Student: The target is a DUF2846 domain-containing protein from an Alphaproteobacteria bacterium: MPKRAAIRPHLWRGTATAFLVVATSCAQLPPTSSVAIPPVPAGAGRLWFYRDYEPHESLARPYVRLNEQIVGISEPGGAFYRDLAPAHYSVTVDSAGRDVNQFAAIDLAAGQEVYAKILSLWSWLDEDCGTWGGCNTFYVRLMPAETARAAVADSPFYGGS

The starting minibinder is: GPQYPAAAQRAYLKGLFKQARPVMREAVRLSQTRPEVKEAFQEAVRRFYELKENAGKYSSAELEEKVTEVIRDVEAAIRA

The two are predicted to dock like this:
Amino acid sequence: MPKRAAIRPHLWRGTATAFLVVATSCAQLPPTSSVAIPPVPAGAGRLWFYRDYEPHESLARPYVRLNEQIVGISEPGGAFYRDLAPAHYSVTVDSAGRDVNQFAAIDLAAGQEVYAKILSLWSWLDEDCGTWGGCNTFYVRLMPAETARAAVADSPFYGGS
Amino acid sequence: GPQYPAAAQRAYLKGLFKQARPVMREAVRLSQTRPEVKEAFQEAVRRFYELKENAGKYSSAELEEKVTEVIRDVEAAIRA
Repeated sequence: MPKRAAIRPHLWRGTATAFLVVATSCAQLPPTSSVAIPPVPAGAGRLWFYRDYEPHESLARPYVRLNEQIVGISEPGGAFYRDLAPAHYSVTVDSAGRDVNQFAAIDLAAGQEVYAKILSLWSWLDEDCGTWGGCNTFYVRLMPAETARAAVADSPFYGGS
Repeated sequence: GPQYPAAAQRAYLKGLFKQARPVMREAVRLSQTRPEVKEAFQEAVRRFYELKENAGKYSSAELEEKVTEVIRDVEAAIRA
């Protein structure tokens, strides 16, 4: 008979653990500097996405896309990464309403870390959304690694590939 | 150079952005079929973002001058 790892009998502990993880993840994500980030896998590059926390600018959480495929959500003030095959990538972040998505081109090499800062500007088409969200056009700017690492280190981390 | 309150200058820049909207909206629409307008629009977006990040480094008059240059360059691409 195969033996299972020992935590079968306590539904209460599993439930408590799940609630704690969810509450911790939603309200108080740790800064990137406090998270164990593995080295870039052999043969891959790493693309970081990060964004300043500017609540009076935008609290929208748009999709981030590489070659049109969703790879994550942009959290205000947060940072995440994806480990990817070396390739040419077109990166966009979904702009609000009818604004045209802006793209940046990334040539990602093996062993390379590239830092893409997600930028918010006021909507070209929607004039009066206030701070509700969904009213911004977004752009990605490739940043020098030294500047970006400092900003990412302080940013709440919400996942890596 | 002199430093200005960044939040105040960003608010001023937001007012200038509203003045640029008609030209930028036309550029957005044309960019779907005209590559040269697409390039000019994307460059204008980068310039607006740079002004927003660095707004505290500019007087209001300097922000006006910079935005006027952006509008002029987009208009030139539209006319081309």

Where do they meet?

Tutor: Two binder helices cover the target's Leu119, Leu121, Trp122, Trp124 and Tyr139, a hydrophobic patch bordered by charged residues. The binder has 80 residues, so higher numbers always belong to the target. All structures and shifts in binding here are computed, with no confirming measurement.

Student: With the start as our template, what about Phe17 to Met in helix 1 and Phe48 to Tyr in helix 2? Both touch Trp124; Phe17 also meets Trp122 and Ser123, and Phe48 meets Leu121.

Tutor: The mutant scores below the template. It has no reliably modelled pose, and either change could be responsible.

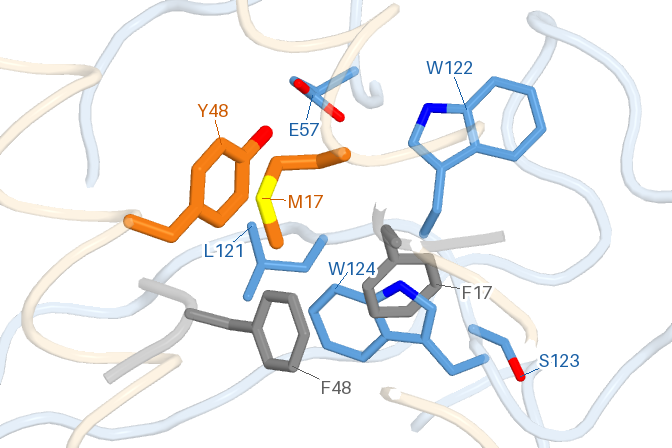
Phe17 to Met and Phe48 to Tyr near Leu121, Trp122 and Trp124, with old side chains gray, new ones orange and target residues blue. Dashes in these pictures mark polar contacts in a single prediction; the text counts only contacts that most of the models share.

Student: And Phe17 to His with Glu53 to Lys? Glu53, in helix 2, pairs with Lys117 but lies near target Asp52.

Tutor: A large predicted gain makes this the template. His17 packs against both tryptophans and hydrogen-bonds to them. Lys53 forms a salt bridge with target Asp52, despite nearby Lys117. Relieved acid repulsion and the added hydrogen bonds may both contribute.

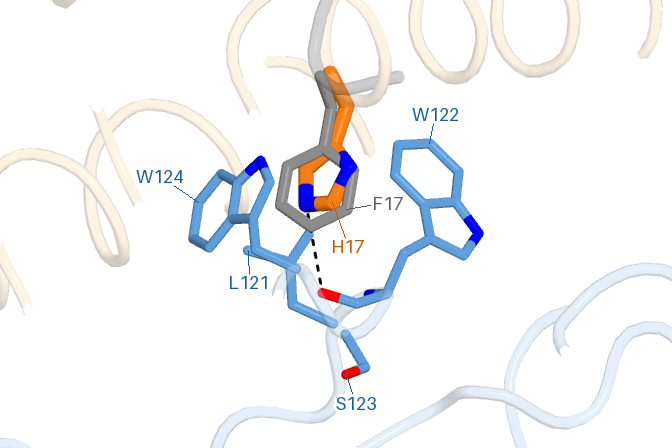
Phe17 to His beside Trp122 and Trp124.

Student: Arg21, in helix 1, rests against Trp124. What does Arg21 to Tyr do?

Tutor: The calculation disfavors it. Tyrosine touches Trp124 and Glu127 and bonds to the Ser123 backbone, but a positive charge probably suits this acidic loop better.

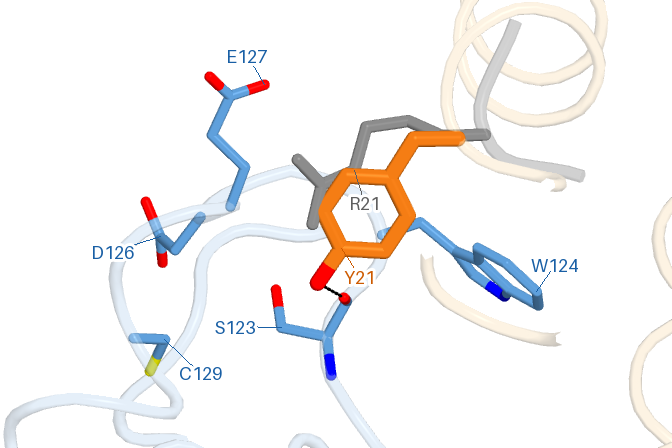
Arg21 to Tyr near Ser123, Trp124 and Glu127.

Student: Tyr49, in helix 2, touches Leu119 and hydrogen-bonds to target Asp52 and Glu54. How about Tyr49 to Asp?

Tutor: That is a poorer predicted binder. Aspartate still reaches Leu119, but the two acids likely repel it.

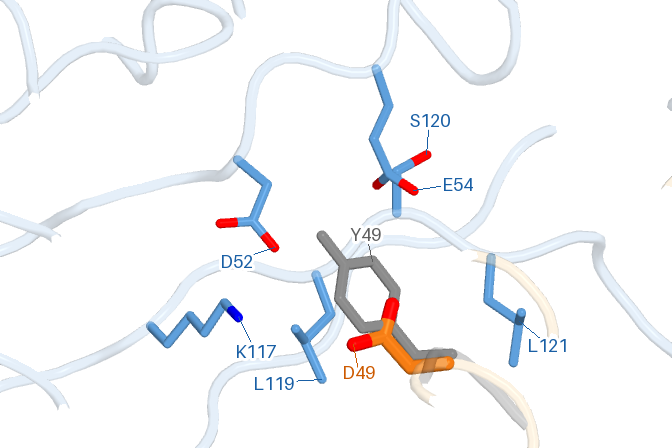
Tyr49 to Asp beside target Asp52, Glu54 and Leu119.

Student: Its neighbor Glu50 only grazes Lys117. What about Glu50 to Arg?

Tutor: It is predicted to be severely damaging, and no dependable pose emerges. Repulsion from Lys117 is possible, though so faint a contact hardly explains the size of the loss.

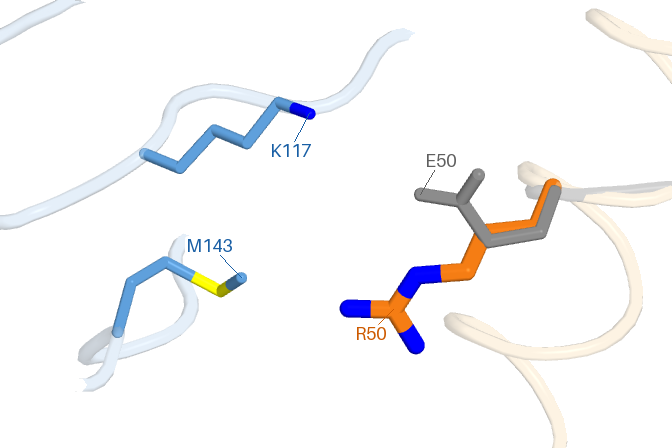
Glu50 to Arg, overlaid on the template's pose, near Lys117 and Met143.

Student: Met24, in helix 1, lies against Trp124. How does Met24 to Asn fare?

Tutor: It scores below the template. Asparagine keeps the contact, but a short polar side chain presumably covers the indole ring less well.

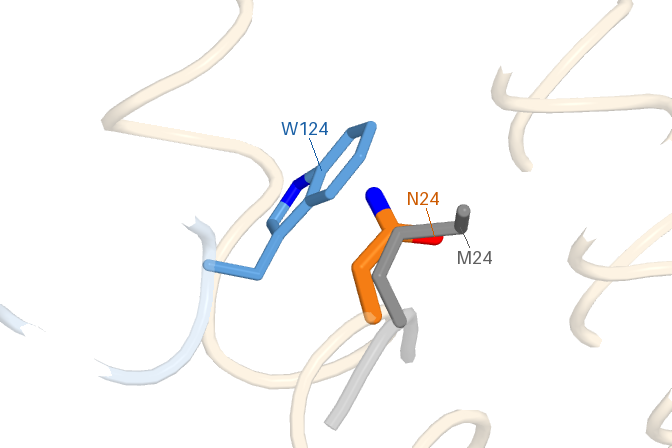
Met24 to Asn beside Trp124.

Student: What about Val28 to Gln with Gln42 to Asp? Val28, in helix 1, brushes Asn101 and Leu125. Gln42, in helix 2, touches Arg141 and bonds to the Phe103 backbone.

Tutor: The pair is favored by the calculation and becomes the template. Gln28 lies against Asp99 and Val100, hydrogen-bonding to the Val100 backbone and Tyr139, while Asp42 touches Arg141. Either glutamine's polar reach or aspartate's complementary charge could help.

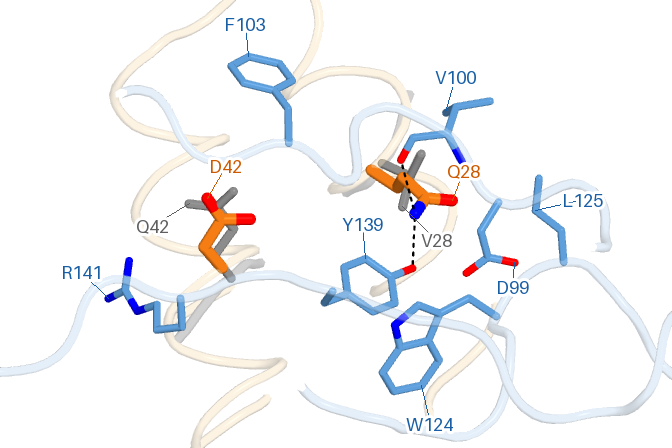
Val28 to Gln and Gln42 to Asp near Val100, Tyr139 and Arg141.

Student: Phe41, in helix 2, contacts Trp124 and Tyr139. And Phe41 to Ile?

Tutor: That brings a large predicted loss, with no trustworthy pose. A smaller, branched side chain probably cannot span the two aromatic residues as the ring does.

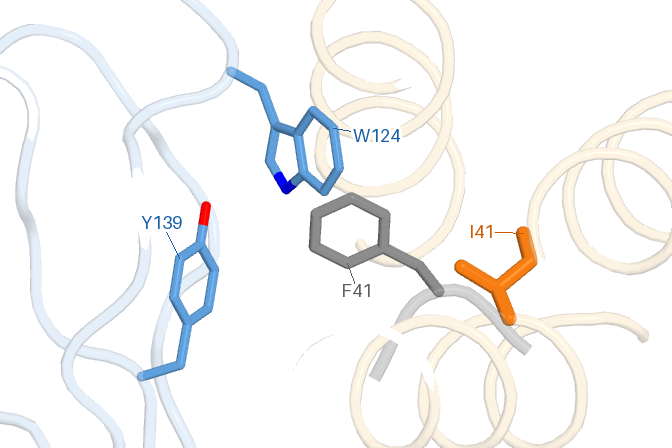
Phe41 to Ile, overlaid on the template's pose, beside Trp124 and Tyr139.

Student: What of Ala20 to Lys with Gln28 to Tyr? Ala20, in helix 1, skims Trp124, and Gln28 bonds to Val100 and Tyr139.

Tutor: This mutant scores far below the template. Lys20 remains marginal to the interface, while Tyr28 trades glutamine's contacts for Leu125 and the Asn101 backbone. The ring may fit poorly, but lysine could share the blame.

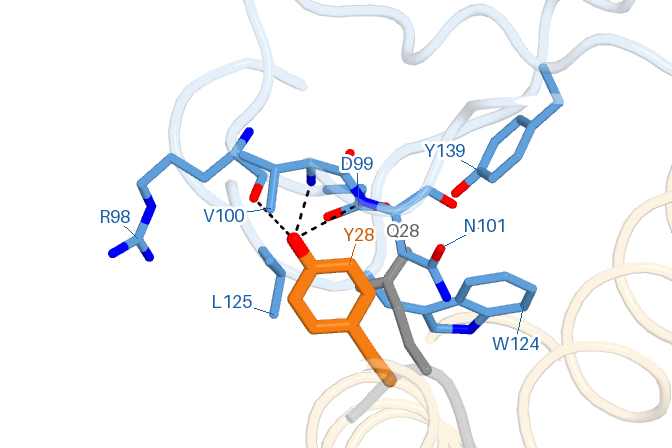
Gln28 to Tyr near Val100, Asn101, Leu125 and Tyr139.

Student: Arg46, in helix 2, sits against Arg141. What happens with Arg46 to Tyr?

Tutor: It is a better predicted binder and the new template. Tyrosine packs against Leu119, Arg141 and Met143, probably replacing charge repulsion with useful surface coverage.

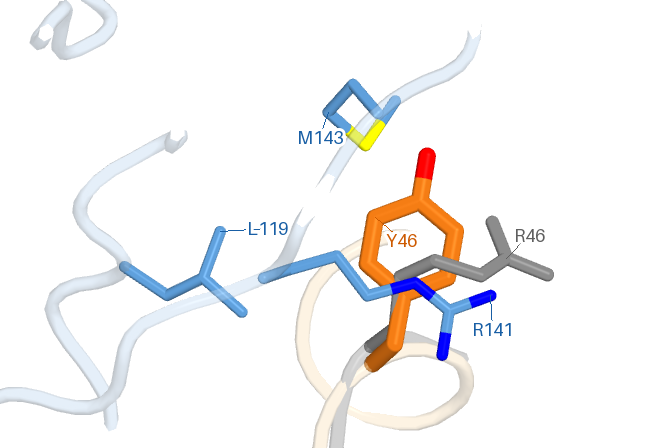
Arg46 to Tyr beside Leu119, Arg141 and Met143.

Student: And His17 to Phe with Tyr49 to His? His17 touches both tryptophans and bonds to the Trp122 backbone. Tyr49 bonds to target Asp52 and Glu54 and touches Lys117, Leu119 and Ser120.

Tutor: The mutant scores about level, so the template stays. Phe17 packs along Leu121 through Trp124, and His49 retains Leu119 and the bond to target Glu54. Either ring seems adequate at each position, unless opposing effects cancel.

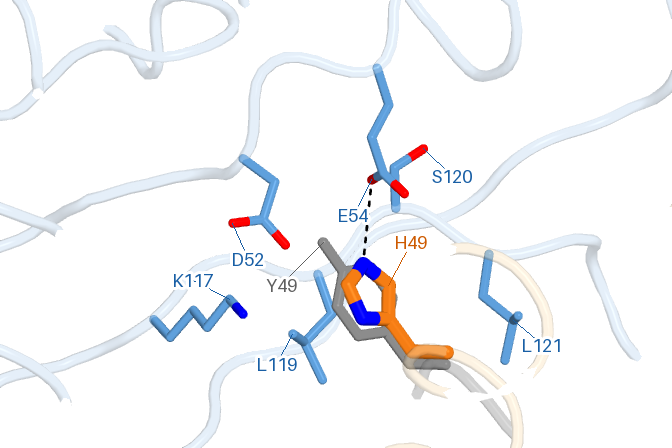
Tyr49 to His near target Asp52, Glu54 and Leu119.

Student: How about Gln28 to Val with Gln32 to Met? Gln28 has its bonds to Val100 and Tyr139, and Gln32, a turn along, touches Val100 and Asn101.

Tutor: They are predicted to be tolerated, without displacing the template. Val28 loses those bonds and Met32 keeps Asn101. Elsewhere, binder His17 and Val45 gain interactions with Trp124, which might compensate. Gln28's bonds therefore look dispensable here.

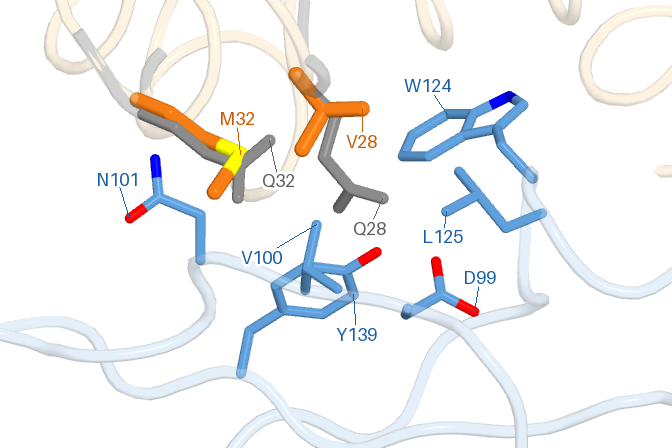
Gln28 to Val and Gln32 to Met near Val100, Asn101 and Tyr139.

Student: What about Arg10 to Lys with Tyr49 to Phe? Arg10, in helix 1, touches target His56, while Tyr49 bonds to the two acids.

Tutor: There is no clear predicted gain or loss, and the template stands. Lys10 pairs with target Glu57 and touches Trp122. Phe49 gives up the hydrogen bonds but keeps most of the packing, suggesting that the ring matters more than the hydroxyl.

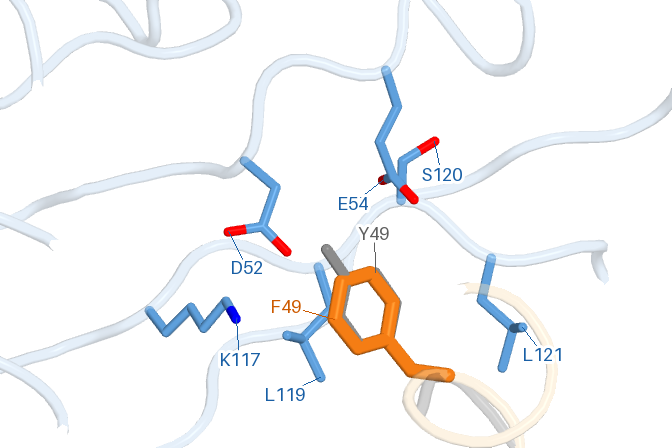
Tyr49 to Phe beside target Glu54, Lys117 and Leu119.

Student: And Arg21 to Trp with Lys52 to Pro? Arg21 touches Glu127 and bonds to the Asp126 backbone. Binder Lys52, in helix 2, pairs with target Glu54 and Glu57 and contacts Ser120 through Trp122.

Tutor: The calculation disfavors this mutant. Trp21 lies against Trp124 and Glu127, but Pro52 makes no lasting contact. Lost salt bridges, helix distortion by proline and the missing arginine are all plausible causes.

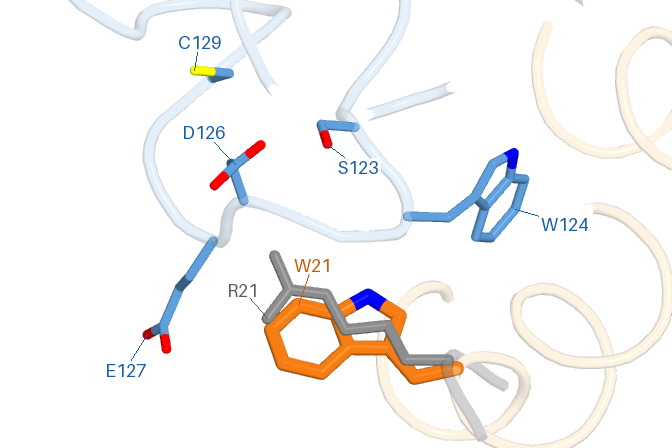
Arg21 to Trp near Trp124, Asp126 and Glu127.

Student: What about Gln32 to Leu with Phe48 to Ile? Gln32 touches Val100 and Asn101, and Phe48 touches Leu121 and Trp124.

Tutor: It scores roughly even with the template, which is kept. Both replacements retain those partners, so position 48 may need hydrophobic bulk more than a ring.

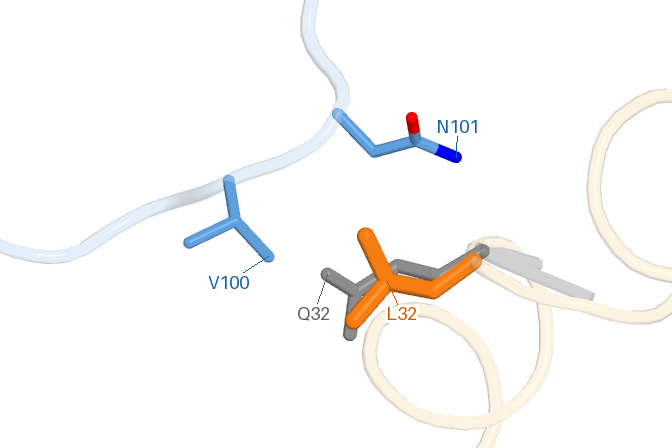
Gln32 to Leu beside Val100 and Asn101.

Student: Which design comes out best overall?

Tutor: The one carrying Phe17 to His, Val28 to Gln, Gln42 to Asp, Arg46 to Tyr and Glu53 to Lys, a far better predicted binder than the start: GPQYPAAAQRAYLKGLHKQARPVMREAQRLSQTRPEVKEAFDEAVYRFYELKKNAGKYSSAELEEKVTEVIRDVEAAIRA

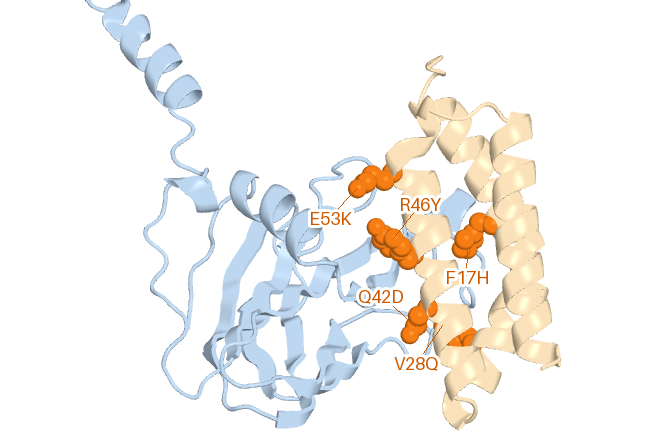
The final complex, with the target pale blue, the binder pale orange and side chains that differ from the start as orange spheres.

Student: So what does this target want from a binder?

Tutor: The predictions favor a hydrophobic center: Phe41 against Trp124 and Tyr139, Met24 on Trp124, and phenylalanine or isoleucine at 48. They favor rings at 17 beside the tryptophans, at 46 beside Arg141 and at 49 over Leu119. Around the rim, the preferred designs present positive side chains at 21, 52 and 53 to the target's acids, keep Glu50, and combine Gln28 with Asp42. Positions 10 and 32 appear more permissive.

The predictions argue against isoleucine at 41, asparagine at 24, tyrosine at 21, aspartate at 49 and arginine at 50. Met17 with Tyr48, Lys20 with Tyr28, and Trp21 with Pro52 are also disfavored, though the evidence covers them only as pairs.